A loop methionine, ringed by side chains from two helices of a minibinder, marks this site on a sulfotransferase domain-containing protein from Araneoidea. All structures and binding outcomes here are computed, and none has been measured.

Target: MAYGTYQSIRGLMFPGGPMFPKKNIEDTLDYVPHDGDIIIASYPKTGTTWLEYIVLQIVSKGELYPEFDEISLKYIPFLEMMGTSILDKIETELILDKIENPRIYMHHCPYNMVQKNNKAKYLYAYRRPEDTVISYYHF

Starting binder: MKELRKKLLKLVKKYAKDEEPRQMGINIIRIALFKIEDDKEEAIEFLEEISEYYSKKELFNKLVKLLIKYIN

In silico complex, binder last:
Amino acid sequence: MAYGTYQSIRGLMFPGGPMFPKKNIEDTLDYVPHDGDIIIASYPKTGTTWLEYIVLQIVSKGELYPEFDEISLKYIPFLEMMGTSILDKIETELILDKIENPRIYMHHCPYNMVQKNNKAKYLYAYRRPEDTVISYYHF
Amino acid sequence: MKELRKKLLKLVKKYAKDEEPRQMGINIIRIALFKIEDDKEEAIEFLEEISEYYSKKELFNKLVKLLIKYIN
Repeated sequence: MAYGTYQSIRGLMFPGGPMFPKKNIEDTLDYVPHDGDIIIASYPKTGTTWLEYIVLQIVSKGELYPEFDEISLKYIPFLEMMGTSILDKIETELILDKIENPRIYMHHCPYNMVQKNNKAKYLYAYRRPEDTVISYYHF
Repeated sequence: MKELRKKLLKLVKKYAKDEEPRQMGINIIRIALFKIEDDKEEAIEFLEEISEYYSKKELFNKLVKLLIKYIN
């Protein structure tokens, strides 16, 4: 995060500045996922847009093909920046039918620091040297 | 809103020469557009904070100006 400061929250360093209010990060750490939520998590700069695209295709049953810029701007909230309160108000244009659709959101908090719900799906992307690997967590 | 997103992304492409300014510009757009749908006054407050904090960043000032014009 070259355009800002860093701040310490619960013993770990997180980005700071006007795009990363401390309250949003603390709320993200404390947020308990709802049943059926899909959480996409990664270290920063791991490049999760392709995973976001895949998840959107699965949820839309292959009917949605957003441009990659559209994914980041329109479909998947980033909780440290946007706050957890947005999850009560998100509408996903992907799922316009009268069927209940899962909430999809992302964060960069470590898996061991966030609250968990064994009825949510937690997709963790990480990068090793020369690789990027996806871990799926289902409780 | 589709035309606004296109204009904003065009500004990012035009003025961001490196990955970090480009990603920061996209982040400003993400936050602002979500706030506009929730509370336009919060969106304006955020954009004014960005303008103050990054007062010397030409791209960010152009993004702020366009977004505030849209809100008003």

Mutations are always in the binder, and each variant is compared with the parent sequence, the best design so far.

Problem. What does Arg5Asp/Glu20Lys/Phe46Met, spanning helices 1 to 3, do to the starting binder?

Solution. It is predicted to destabilize the complex greatly. The original residues rest against target Leu73, Tyr3 and Met19, respectively. The variant has no reliable pose, so neither the charge reversals nor the lost ring can be singled out.

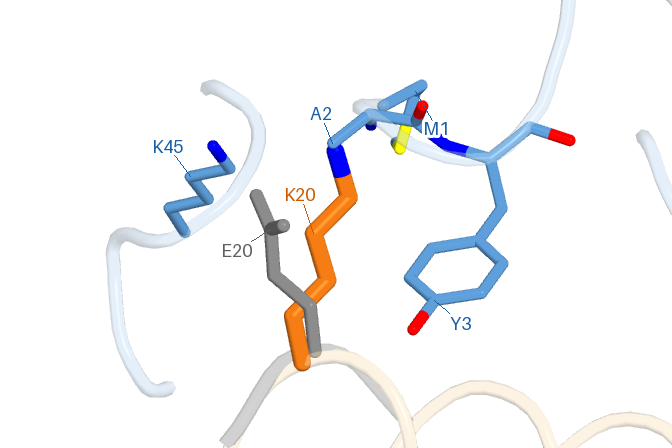
Glu20Lys, overlaid on the parent's pose near Tyr3 and Lys45, with the old side chain gray, the new one orange and target residues blue. In every panel, a dashed line is a polar contact in that particular model; some don't hold up in repeat predictions, and the text doesn't count them.

Problem. What follows from Asn27Arg in helix 2?

Solution. A large predicted gain makes this the parent sequence. Asparagine touches target Met81, while arginine also reaches Phe78, probably because its long chain and flat guanidinium suit nonpolar and aromatic surfaces. Binder Arg30 gains contact with target Pro77, though binder Glu49 leaves Pro18.

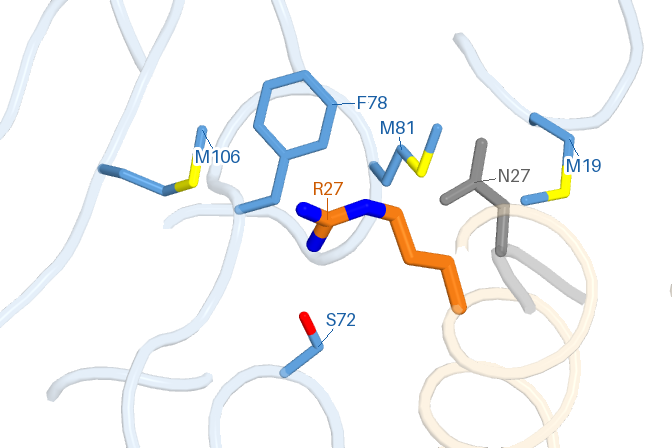
Asn27Arg with target Phe78 and Met81.

Problem. How does Lys13Asn/Glu19Thr/Arg30Phe, in helices 1 and 2, fare?

Solution. The predicted loss is large. Lys13 gives up a salt bridge to target Glu67, while Glu19 had little contact to lose. Arg30 hydrogen-bonds to the backbone of target Ser72 and Leu73; phenylalanine packs there but cannot donate such bonds. Either lost polar interaction could contribute.

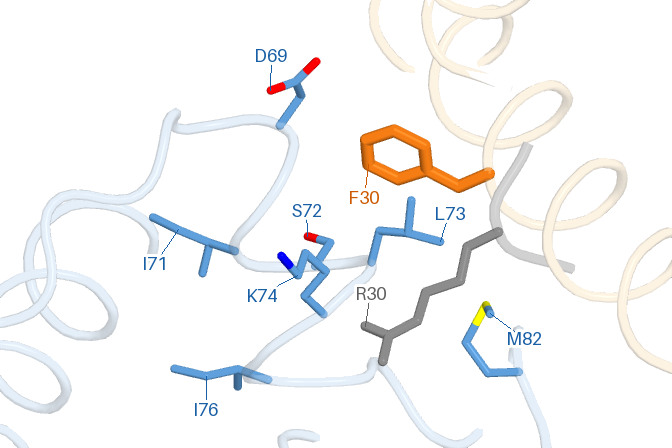
Arg30Phe with target Asp69, Ser72 and Leu73.

Problem. What about Arg30Leu/Asp38Ser in helix 2, combined with Lys57Arg in a loop?

Solution. Strong destabilization is predicted. Leu30 retains only target Leu73, losing the backbone bonds and the packing against Lys74, Pro77 and Met82. Position 38 makes no lasting contact either way, and Arg57 gains a hydrogen bond to target Tyr3. Removing Arg30 is the likeliest cause, though it is not isolated.

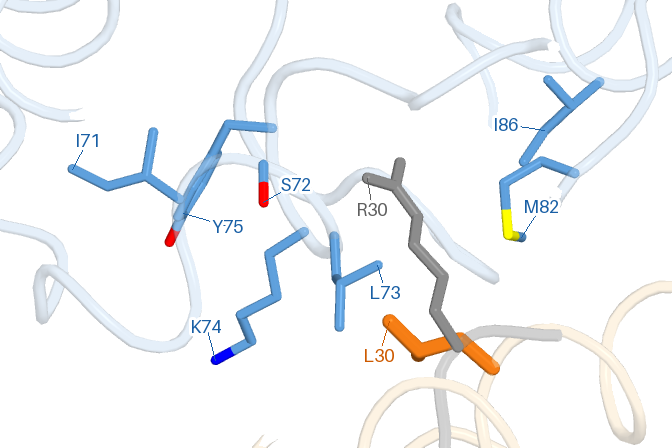
Arg30Leu with target Ser72, Leu73 and Met82.

Problem. Does Asp38Asn alone, in helix 2, matter?

Solution. Predicted stability is essentially unchanged, and the parent stays. Asparagine hydrogen-bonds to target Lys89, where the parent's aspartate has no persistent contact. An exposed bond may gain little over bonding with water.

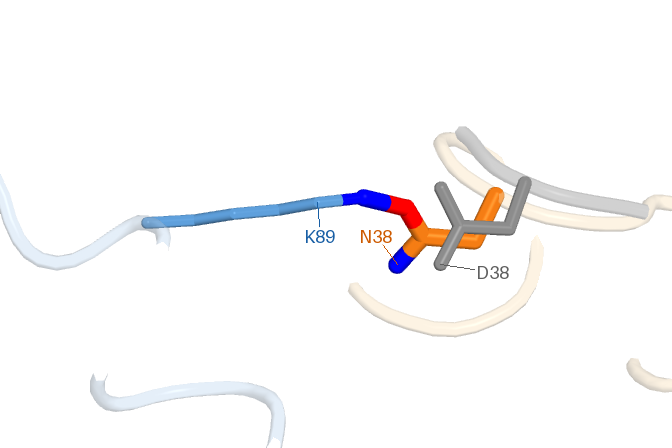
Asp38Asn with target Lys89.

Problem. What is the effect of Ile31Val in helix 2?

Solution. It is predicted to stabilize the complex and is carried forward. Isoleucine touches target Met19, Met81 and Met82; valine, one carbon smaller, lets go of Met19. Improvement despite less contact suggests a tight space among the methionines.

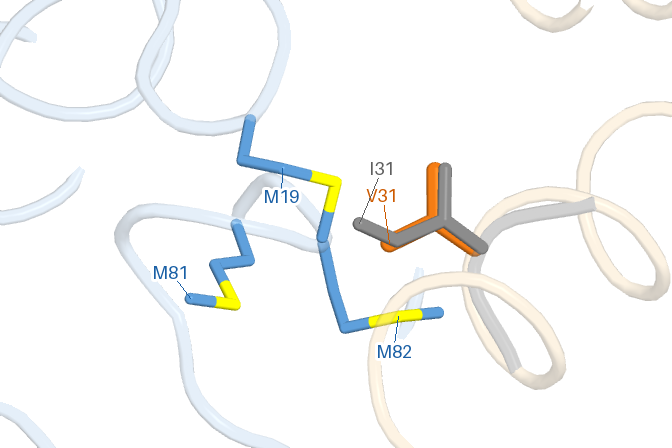
Ile31Val with target Met19, Met81 and Met82.

Problem. How does Met24Phe/Ile28Met/Glu52Asp, in helices 2 and 3, compare?

Solution. The prediction is about level, so the parent is retained. Phe24 covers target Tyr3, Met19 and Met81 as methionine does, position 28 stays against Met19, and position 52 stays off the interface. These swaps may be individually neutral or may cancel.

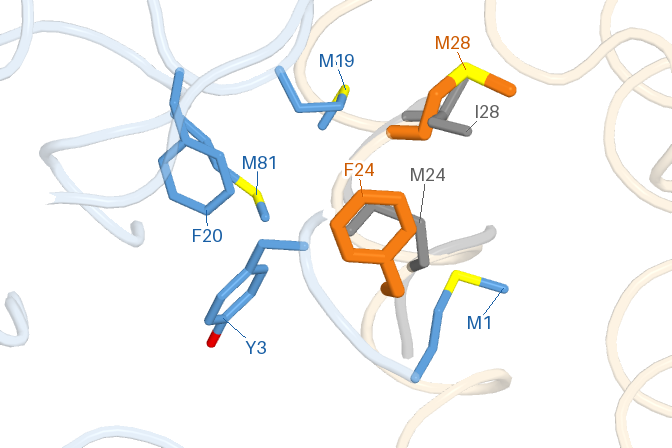
Met24Phe/Ile28Met with target Tyr3, Met19 and Met81.

Problem. What happens with Ile29Arg in helix 2?

Solution. A large loss is predicted. Isoleucine lies against target Leu73, whereas the arginine variant cannot be placed with confidence. A long, charged side chain probably disrupts this hydrophobic contact or the binder's own packing.

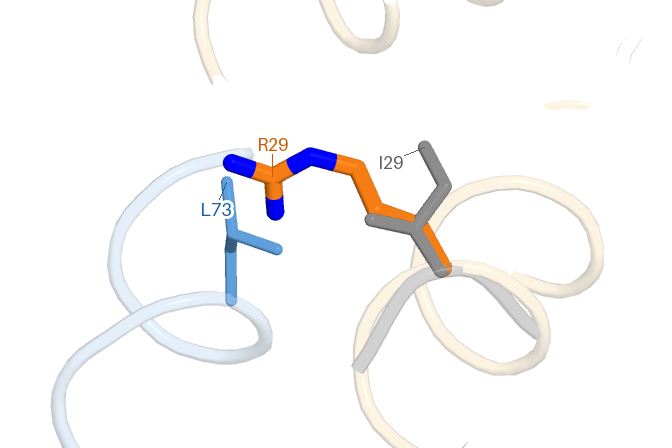
Ile29Arg, overlaid on the parent's pose beside target Leu73.

Problem. What comes of Arg5Gln/Asp18Ser/Met24Phe, in helix 1, the following loop and helix 2?

Solution. This is a predicted gain, and all three mutations enter the parent sequence. Arg5 packs against target Leu73, while Gln5 only grazes Leu73 and Lys74. Position 18 has no regular partner before or after, and Phe24 keeps methionine's partners. Removing positive charge near Lys74 might help, as might a rigid ring beside Tyr3, but no mutation can take sole credit.

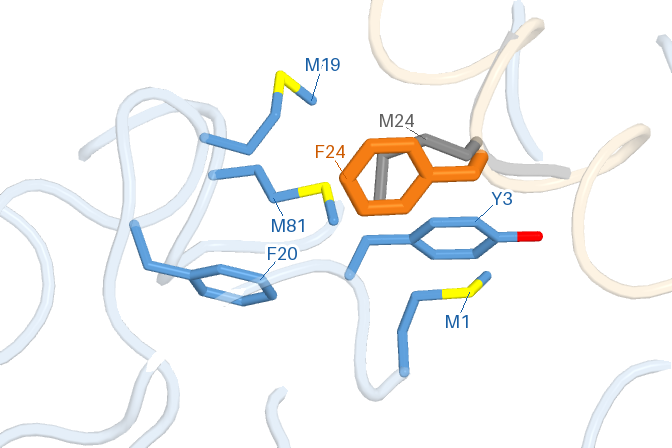
Met24Phe with target Tyr3, Met19 and Met81.

Problem. How does Lys17Pro/Glu20Asp/Ser51Ile, in the first loop and helices 2 and 3, perform?

Solution. It is predicted to destabilize the complex. The shorter Asp20 preserves glutamate's salt bridge to target Lys45 but loses its packing on Tyr3. Positions 17 and 51 remain out of steady contact, although they could affect the binder's fold.

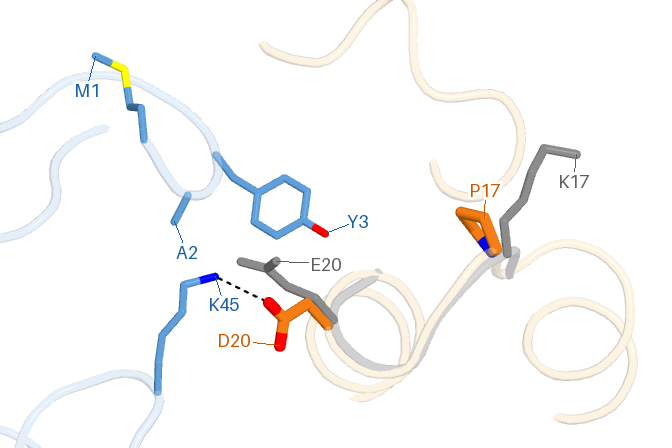
Glu20Asp/Lys17Pro with target Tyr3 and Lys45.

Problem. What does Lys13Trp/Arg30His/Val31Gln, in helices 1 and 2, produce?

Solution. The result is a large predicted loss. The mutations replace the lysine paired with target Glu67, the arginine bonded to the target backbone, and the valine against Met81 and Met82. With no trustworthy pose for the variant, their shares remain unknown.

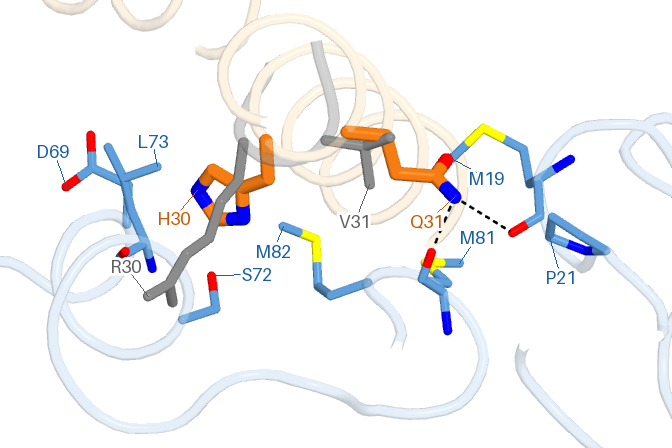
Arg30His/Val31Gln with target Ser72, Leu73, Met81 and Met82.

Problem. What does Ile26His change in helix 2?

Solution. The complex is predicted to be much less stable. Isoleucine fits against target Asp69, Ser72 and Leu73, but histidine keeps only Asp69. Binder Arg22 also loses its salt bridge to Asp69, and binder Gln23 trades a hydrogen bond with Ser72 for one with Thr49. The polar ring seems to fit poorly and unsettle its neighbors.

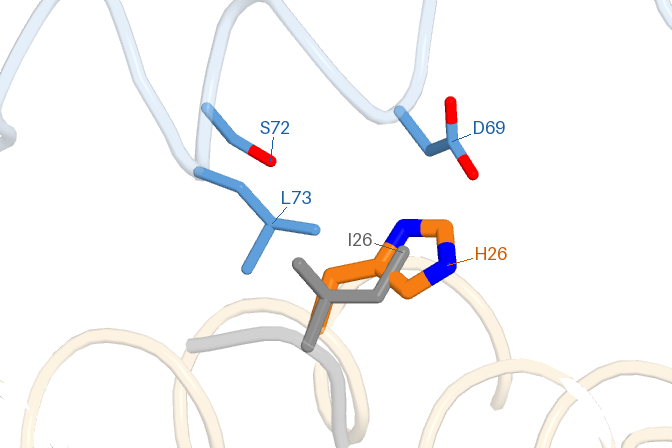
Ile26His with target Asp69, Ser72 and Leu73.

Problem. What is the result of Lys57Tyr, in the loop after helix 3?

Solution. No clear change is predicted, and Lys57 stays. Both side chains lean on target Tyr3. Binder Tyr54 gains packing on target Pro18 and Met19 but loses its bond to the Tyr3 backbone, possibly an even trade.

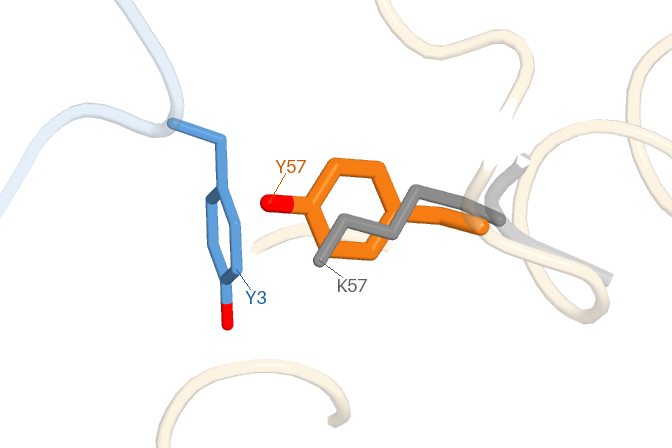
Lys57Tyr with target Tyr3.

Problem. Where does Glu20Asp/Pro21Glu/Arg27His, all in helix 2, lead?

Solution. It leads to a predicted loss. Asp20 again loses target Tyr3, although Glu21 makes a backbone hydrogen bond to that residue, which proline only brushes. His27 retains arginine's partners, Phe78 and Met81, while binder Gln23 loses its bond to Ser72. Both Glu20Asp variants fare worse, which suggests, without proving, that glutamate's length matters.

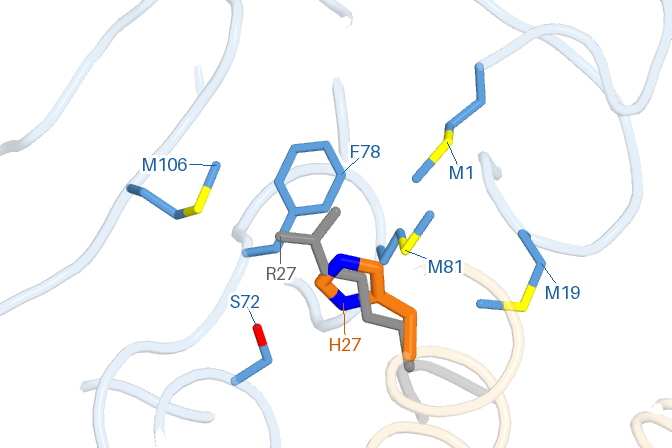
Arg27His with target Phe78 and Met81.

Problem. How does Glu45Lys in helix 3 affect the complex?

Solution. It is predicted to be roughly neutral and is not adopted. Neither residue steadily touches the target, which probably explains why the charge reversal is tolerated.

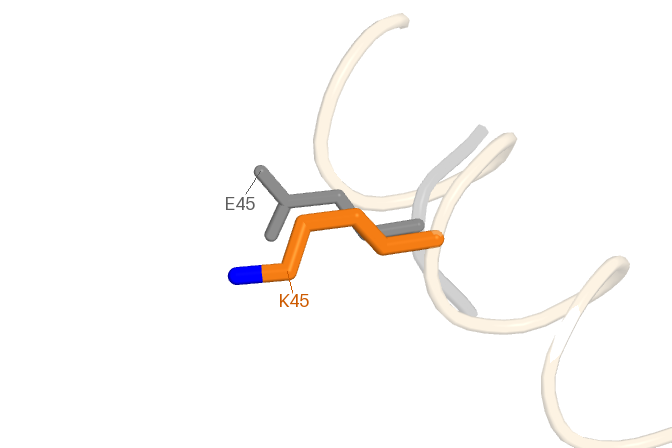
Glu45Lys, with no target residue near enough to draw.

Problem. What does Val31Met do in helix 2?

Solution. Destabilization is predicted. Methionine keeps valine's contacts with target Met81 and Met82 and adds Met19. Isoleucine also reaches Met19 and also trails valine, so extra bulk here appears to crowd the interface.

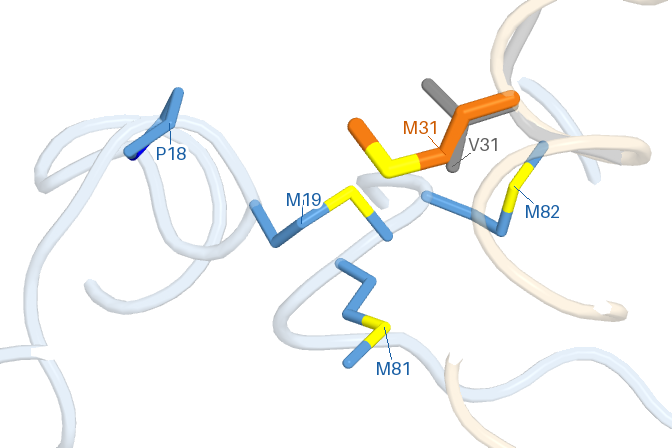
Val31Met with target Met19, Met81 and Met82.

The best design carries Arg5Gln/Asp18Ser/Met24Phe/Asn27Arg/Ile31Val. It has a confidently modelled interface and a large predicted gain over the start.

Final binder: MKELQKKLLKLVKKYAKSEEPRQFGIRIIRVALFKIEDDKEEAIEFLEEISEYYSKKELFNKLVKLLIKYIN

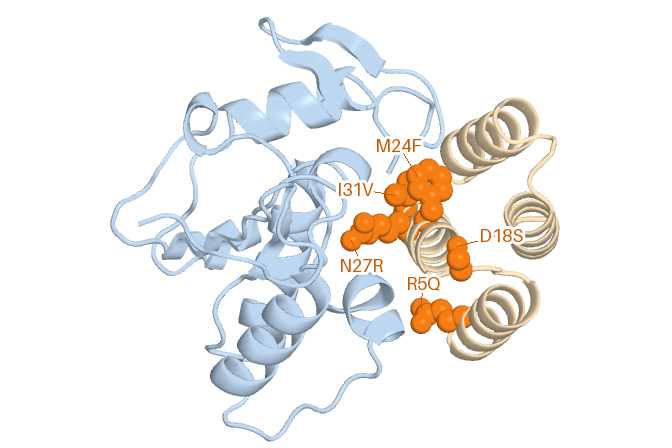
The final complex, with the target pale blue, the binder pale orange and side chains that differ from the start as orange spheres.

For this target, the predictions favor an interface built around binder helix 2. Single mutations support arginine at 27 against target Phe78 and Met81, compact valine at 31 against Met81 and Met82, and isoleucines at 26 and 29 against Leu73. Combined mutations suggest keeping Arg30 for its bonds to the target backbone, Lys13 for target Glu67, and Glu20 for target Tyr3 and Lys45. Position 24 accepts methionine or phenylalanine, and binder Ile28, Phe46, Ile50 and Tyr53 supply largely hydrophobic cover for target Pro18 and Met19.

The predictions disfavor histidine at 26, arginine at 29, bulk at 31 and probably any shortening of Arg30 or Glu20. The swaps tried singly at 38, 45 and 57 offer little, and an added contact does not by itself mean better predicted binding.